Q: What part of the target, a NIPSNAP domain-containing protein from Actinomycetes, does this nanobody cover?

A: The modelled site spans the side of a helix, a neighbouring strand and the loops around them. Every structure and outcome here comes from calculation, with no experimental measurement behind it.

Q: Here is the target sequence: MPRTTQLRTYTIREGLLDEWAGKWRDLVVPLRLELGFEIGGAWLDRERSQFIWLISYEGEDTFEEANERYWASPKREALGLDPAEYLVGRDVRVVDPVQ

And the starting nanobody: EVQLLESGGGLVQPGGSLRLSCAASGFFMNNFNMSWVRQAPGKGPEWVSGIIGFNGFQYYAASVKGRFTISRDNSKNTLYLQMNSLRAEDTAVYYCARSGAAKSGRGFDPRGQGTLVTVSS

The predicted pose of the binder on its target:
Amino acid sequence: MPRTTQLRTYTIREGLLDEWAGKWRDLVVPLRLELGFEIGGAWLDRERSQFIWLISYEGEDTFEEANERYWASPKREALGLDPAEYLVGRDVRVVDPVQ
Amino acid sequence: EVQLLESGGGLVQPGGSLRLSCAASGFFMNNFNMSWVRQAPGKGPEWVSGIIGFNGFQYYAASVKGRFTISRDNSKNTLYLQMNSLRAEDTAVYYCARSGAAKSGRGFDPRGQGTLVTVSS
């Protein structure tokens, strides 16, 4: 299947941006790597309280199928990380690289 | 052409150490997430460790955390895995891979032959 890249923009509850970024770095990233995802970058927009990141996947299955495995994973459940405690908004776009 | 060449494997006793190397060509390693993946005889691939390309942060599977250290030398375009306190269950062929270039949805696409690590008394 072709490589799929998503640009994700999360609006984070006021005061929780750095806490979210730390939990993302420590809990989300290793599991995403284990499951074959690539993390292409991550940024903070402090004025808007937004966390912005790139995630990619290329395999015999689709990004959507791989993402379903991530959410269904017992390891994901065991993280104890509920995004609803942090996120007040979420925008996801599929993007292509400029060559 | 993307090429990855693993080396540094061998036979060691339990408690011993080895340092694996992965020489990369055809791409700049610092532009990609890189991983070590191992495959024990008769088993599926197991992700061991990864390093994020853009910030250099290192990550480990629970089974190796505290014993293994991933690193890279961008000037030599080479990835390393320092393995300490080795155990019998670490016996496997070790591959390096670009993360996110998974084949068959298994989390990696090995390009090299790998390097065999055998931990035995």

Numbering runs sequentially along each chain, with no antibody scheme. What does glutamate in place of Gly100, in the binder's CDR3, do?

A: The starting design has no reliable placement on the target, so Gly100 has no contacts to cite. The variant is a poorer predicted binder. Its placement is also uncertain, which leaves the drop unexplained. The parent sequence, meaning the best design so far, stays as it is.

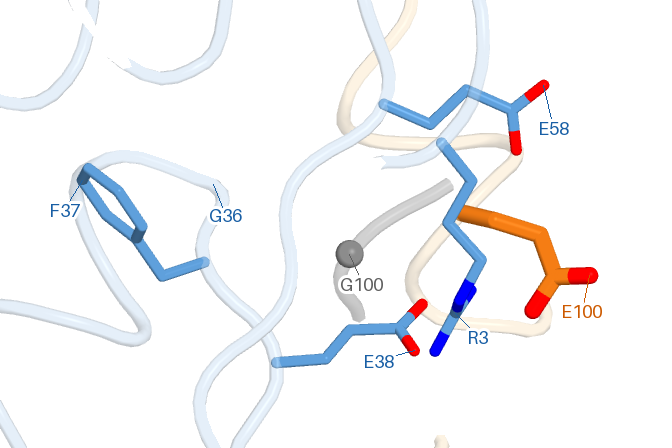
Glutamate in place of Gly100, with the old side chain gray, the new one orange, and target Arg3, Gly36, Phe37, Glu38 and Glu58 blue. These views use one predicted model apiece and draw its polar contacts as dashes; only those that persist from model to model count as bonds in the text.

Q: And glycine in place of Phe54, in CDR2?

A: What Phe54 touches in this parent is likewise unknown. Removing its ring gives a poorer predicted binder. Neither model is dependable enough to show why.

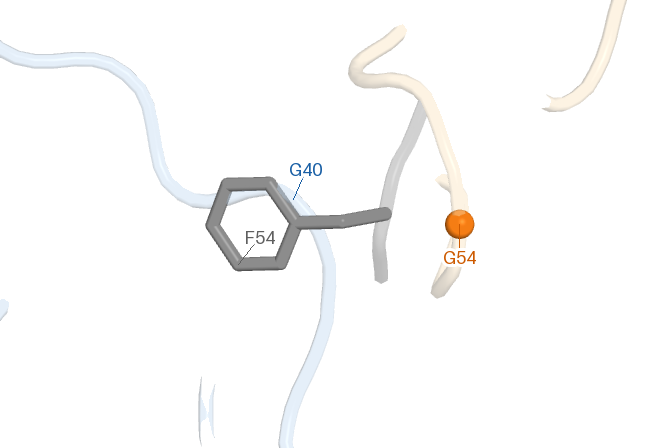
Glycine in place of Phe54 near target Gly40, with the old binder laid onto the new pose.

Q: What about glycine in place of Ser104, in CDR3?

A: Ser104 has no assignable partners either. As a predicted binder, the variant is about level with the parent sequence. It still lacks a well-defined position on the target, and the serine stays.

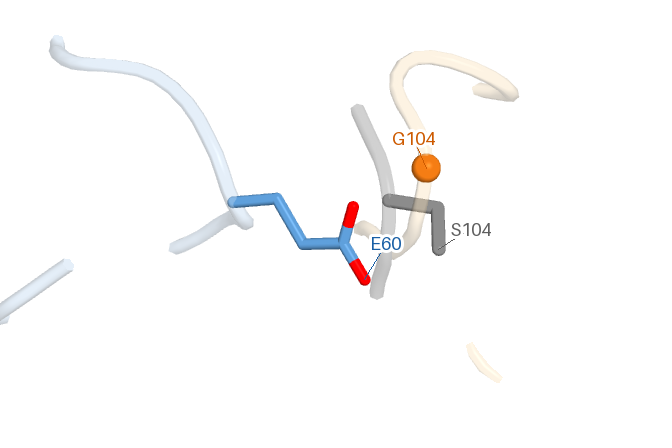
Glycine in place of Ser104, with target Glu60.

Q: In the same loop, how does glycine in place of Ala102 fare?

A: Ala102's contacts cannot be read from the uncertain starting model. This variant is a better predicted binder and becomes the parent sequence. The complex now has a credible arrangement, in which Gly102 makes a backbone-to-backbone hydrogen bond with target Gly59. Glycine can adopt backbone angles that are costly for alanine, which may let CDR3 lie against this target loop.

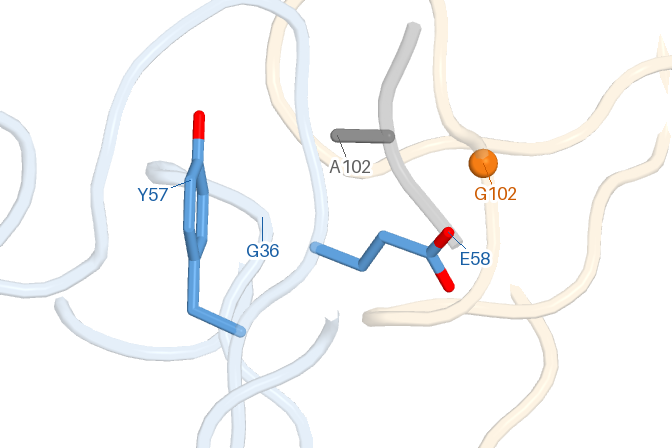
Glycine in place of Ala102, with target Gly36, Tyr57 and Glu58.

Q: With Gly102 kept, what comes of histidine in place of Tyr59, in CDR2?

A: The binder's Tyr59 rests against Val29, Pro30 and Leu33 on the target helix and hydrogen bonds to the backbone of target Arg25. Histidine makes a poorer predicted binder. It touches all four residues but lacks the hydrogen bond, probably because it cannot reach as far as the tyrosine hydroxyl. Elsewhere, binder Trp47 gains contact with target Pro30, while binder Arg106 loses its salt bridge to target Glu60, so the cost may not be purely local.

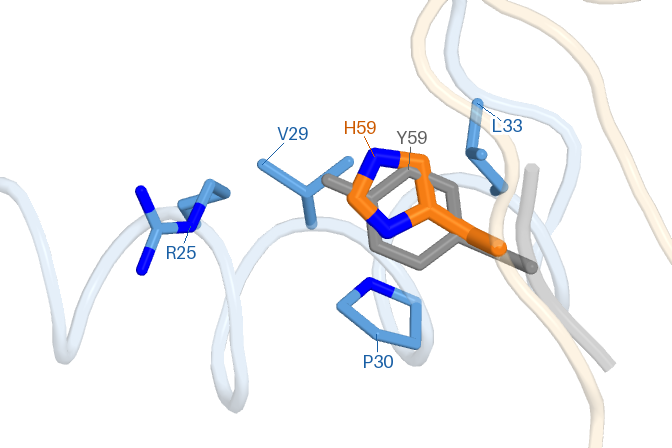
Histidine in place of Tyr59, with target Arg25, Val29, Pro30 and Leu33.

Q: What happens with alanine in place of Phe108?

A: This CDR3 phenylalanine lies against target Gly36. With alanine, the design is a far poorer predicted binder and can no longer be placed with confidence. A glycine leaves its backbone open for a flat ring to cover, and a methyl group is presumably too small for that job.

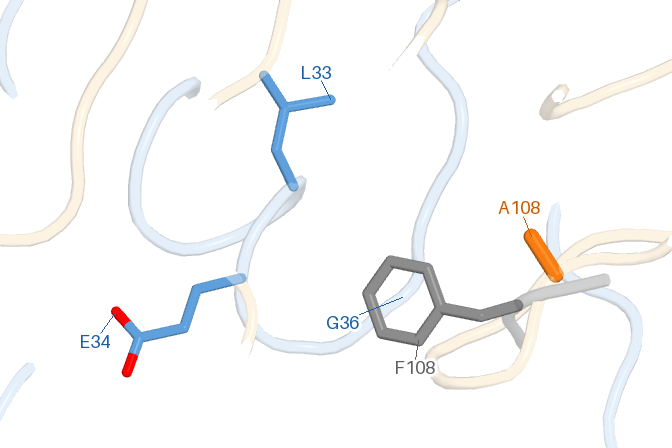
Alanine in place of Phe108, with target Leu33, Glu34 and Gly36.

Q: How about lysine in place of Gly100?

A: In the current parent, the backbone of Gly100 hydrogen bonds to target Arg3 and to the backbone of target Gly36. The swap yields a much poorer predicted binder, with no trustworthy contacts to describe. Since glutamate also does harm here, the likelier problem is having a side chain at all where the two backbones come so close, whatever its charge.

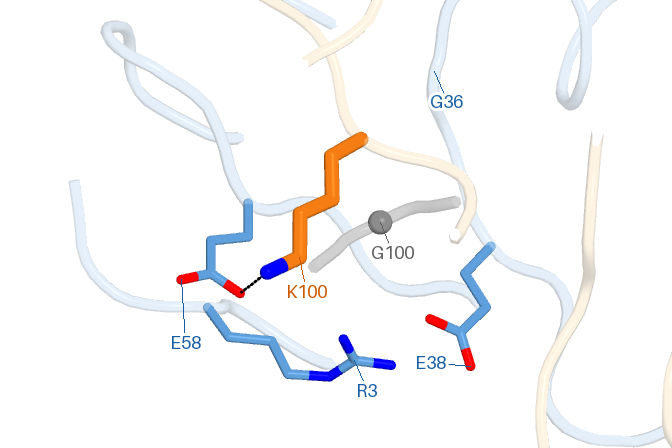
Lysine in place of Gly100, with target Arg3, Gly36, Glu38 and Glu58.

Q: Back in CDR2, what does valine in place of Phe54 give?

A: Phe54 now lies along the target strand, across Ile39, Gly40, Gly41 and Ala42. The valine variant is a far poorer predicted binder, and its docking is unresolved. Two glycines and an alanine offer a fairly flat surface, which a broad ring probably covers better than a short, branched side chain.

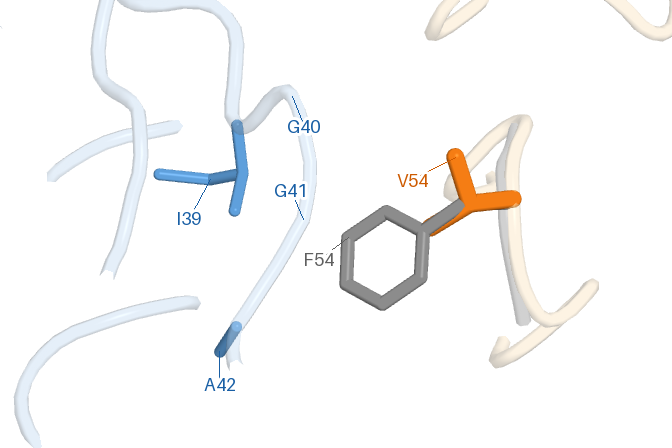
Valine in place of Phe54, with target Ile39, Gly40, Gly41 and Ala42.

Q: And isoleucine in place of Ala101, in CDR3?

A: Ala101 only grazes target Arg3 and Glu58. Isoleucine leaves the nanobody a much poorer predicted binder. No dependable arrangement emerges, but its bulk may crowd a stretch where both neighbours, Gly100 and Gly102, bond to the target through their backbones. Light contact need not mean spare room.

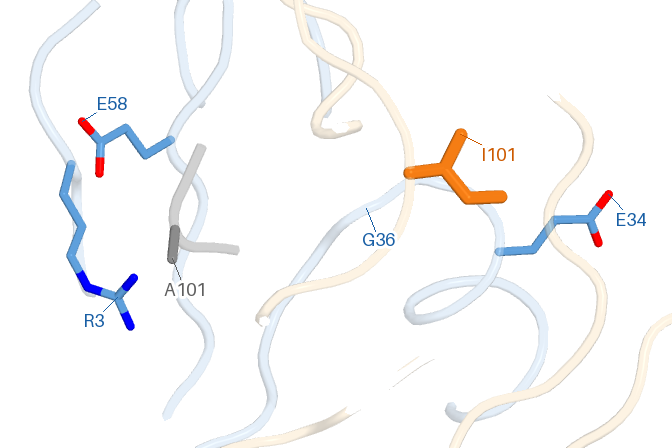
Isoleucine in place of Ala101, laid onto the parent's pose, with target Arg3, Glu34, Gly36 and Glu58.

Q: What about phenylalanine in place of Met34, in CDR1?

A: Met34 makes no consistent contact with the target. The result is a better predicted binder, so Phe34 joins Gly102 in the parent sequence. The phenylalanine has no regular target partner either, and contacts do not explain the gain. This position usually points into a nanobody's core, so the ring might help support the binding loops from beneath.

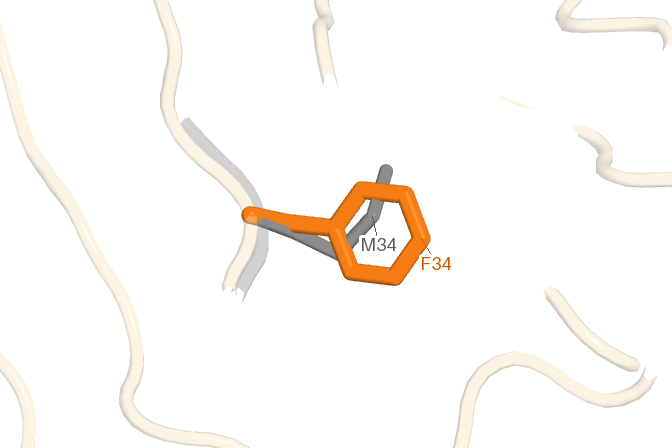
Phenylalanine in place of Met34, with no target residue near enough to draw.

Q: On that background, how does threonine in place of Ser99 do?

A: Ser99, in CDR3, brushes target Leu33, Gly36, Phe37 and Glu38. Threonine gives a better predicted binder and is carried forward. It settles against target Leu33 and Gly36, and the adjacent binder Gly100 gains a backbone-to-backbone hydrogen bond with target Glu58. The added methyl group plausibly fills a small gap and steadies the loop, while the hydroxyl is retained.

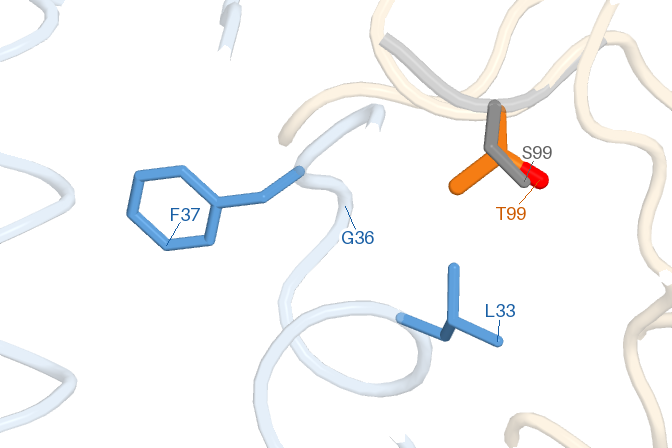
Threonine in place of Ser99, with target Leu33, Gly36 and Phe37.

Q: What follows from tryptophan in place of Gly107?

A: This CDR3 glycine has only glancing contact with target Gly36, Tyr57, Glu58 and Gly59. The variant is a far poorer predicted binder, without a clear seat on the target. Gly107 sits close to two target loops, and there is probably no space between them for an indole ring.

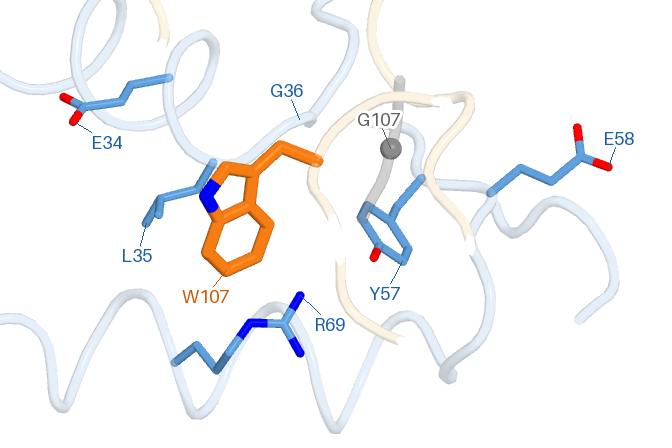
Tryptophan in place of Gly107, laid onto the parent's pose, with target Glu34, Leu35, Gly36, Tyr57, Glu58 and Arg69.

Q: And glutamate in place of Tyr59?

A: The tyrosine still covers target Val29, Pro30 and Leu33 and bonds to the Arg25 backbone. A much poorer predicted binder results, and its contacts cannot be trusted. Burying a charge against that nonpolar patch is likely to be costly. This fits the milder loss with histidine, which at least keeps a ring there.

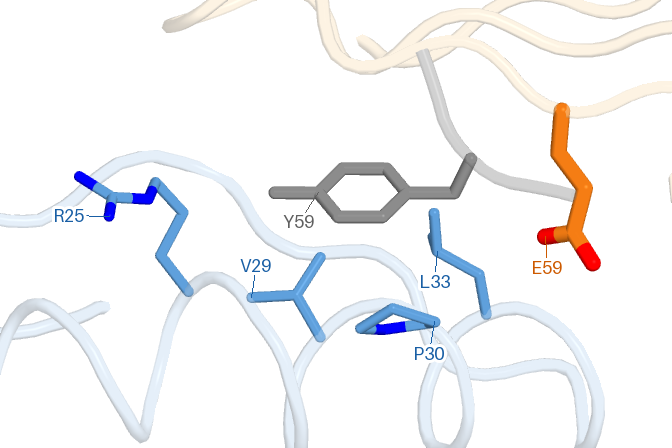
Glutamate in place of Tyr59, with target Arg25, Val29, Pro30 and Leu33.

Q: What does arginine in place of Thr99 do?

A: Thr99 sits against target Leu33 and Gly36. Arginine makes the design a far poorer predicted binder. It touches and forms salt bridges with target Glu38 and Glu58, and hydrogen bonds to the Glu58 backbone, but the nanobody shifts position. Binder Ile52 gains contact with target Ile39, and binder Ala101 gains a backbone hydrogen bond with target Glu34.

Meanwhile, target Glu38 loses its contact with binder Asn33 and its salt bridge with binder Arg98, which also moves away from the like charge of target Arg3. The long side chain seems to win its new partners by disturbing a better overall fit.

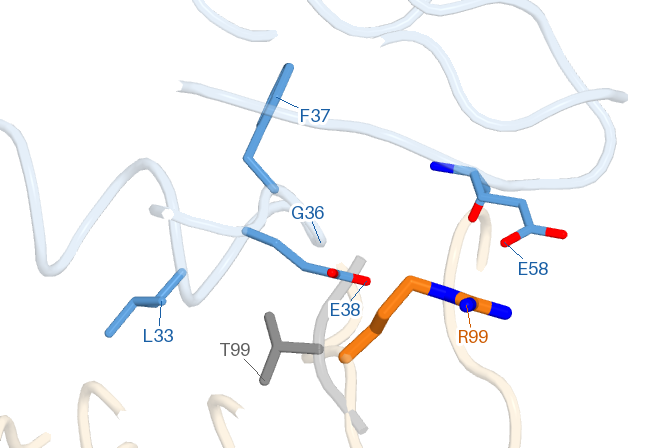
Arginine in place of Thr99, with target Leu33, Gly36, Phe37, Glu38 and Glu58.

Q: How does isoleucine in place of Phe54 compare with the parent sequence?

A: The parent's ring spans the target strand from Ile39 to Ala42. This variant is a much poorer predicted binder, with no reliable placement. Together with the glycine and valine variants, it suggests that being hydrophobic is not enough here, and that the ring's size or flatness matters.

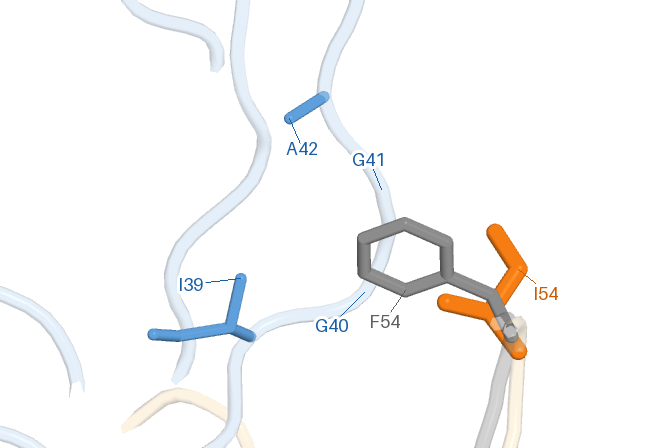
Isoleucine in place of Phe54, laid onto the parent's pose, with target Ile39, Gly40, Gly41 and Ala42.

Q: What about methionine in place of Gly105, in CDR3?

A: Gly105 shares a backbone-to-backbone hydrogen bond with target Glu60. With methionine the nanobody is a far poorer predicted binder, and where it sits becomes uncertain. A side chain may block that close approach, or the loop may need a turn that glycine makes more easily.

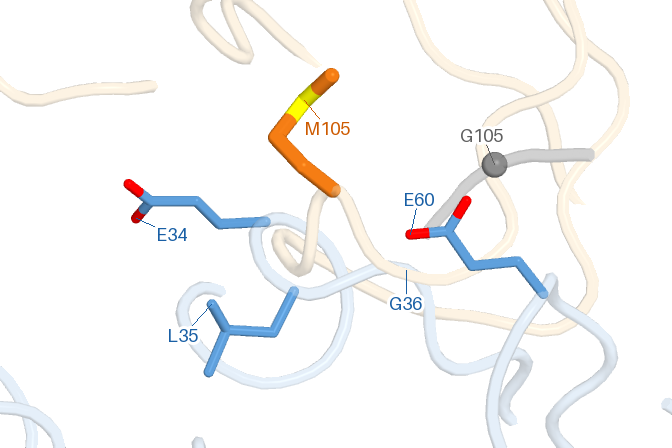
Methionine in place of Gly105, laid onto the parent's pose, with target Glu34, Leu35, Gly36 and Glu60.

Q: Which design comes out best overall?

A: The one with phenylalanine in place of Met34, threonine in place of Ser99 and glycine in place of Ala102. It is a far better predicted binder than the start, though confidence in its modelled interface is only moderate.

Its sequence is: EVQLLESGGGLVQPGGSLRLSCAASGFFMNNFNFSWVRQAPGKGPEWVSGIIGFNGFQYYAASVKGRFTISRDNSKNTLYLQMNSLRAEDTAVYYCARTGAGKSGRGFDPRGQGTLVTVSS

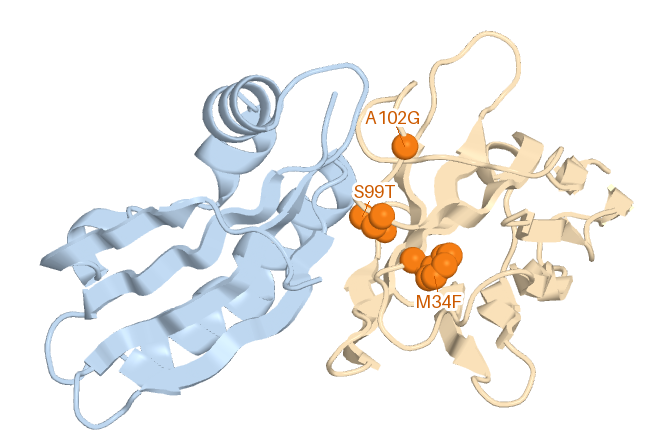
The whole final complex, with the target pale blue, the binder pale orange and the side chains that differ from the start as orange spheres.

Q: So what does this target want from a binder?

A: The predictions favor aromatic rings at three binder positions: Phe54 over the target's glycine-rich strand, Tyr59 on the helix with its hydrogen bond to Arg25, and Phe108 against target Gly36. Binder Trp47, Ile52 and Phe57 add cover on the helix, Asn33 meets the strand, and Arg98 and Arg106 pair with target Glu38 and Glu60 respectively, though no variant tests those six.

They also favor a slim CDR3 that bonds through its backbone, with Gly100, Gly102, Lys103 and Gly105 reaching the target loop from Glu58 to Glu60. Threonine suits binder position 99, and phenylalanine helps at 34, apparently indirectly. They disfavor replacing the three key rings with smaller or charged side chains, adding bulk at binder positions 100, 101, 105 or 107, and placing arginine at 99, even though it makes new salt bridges.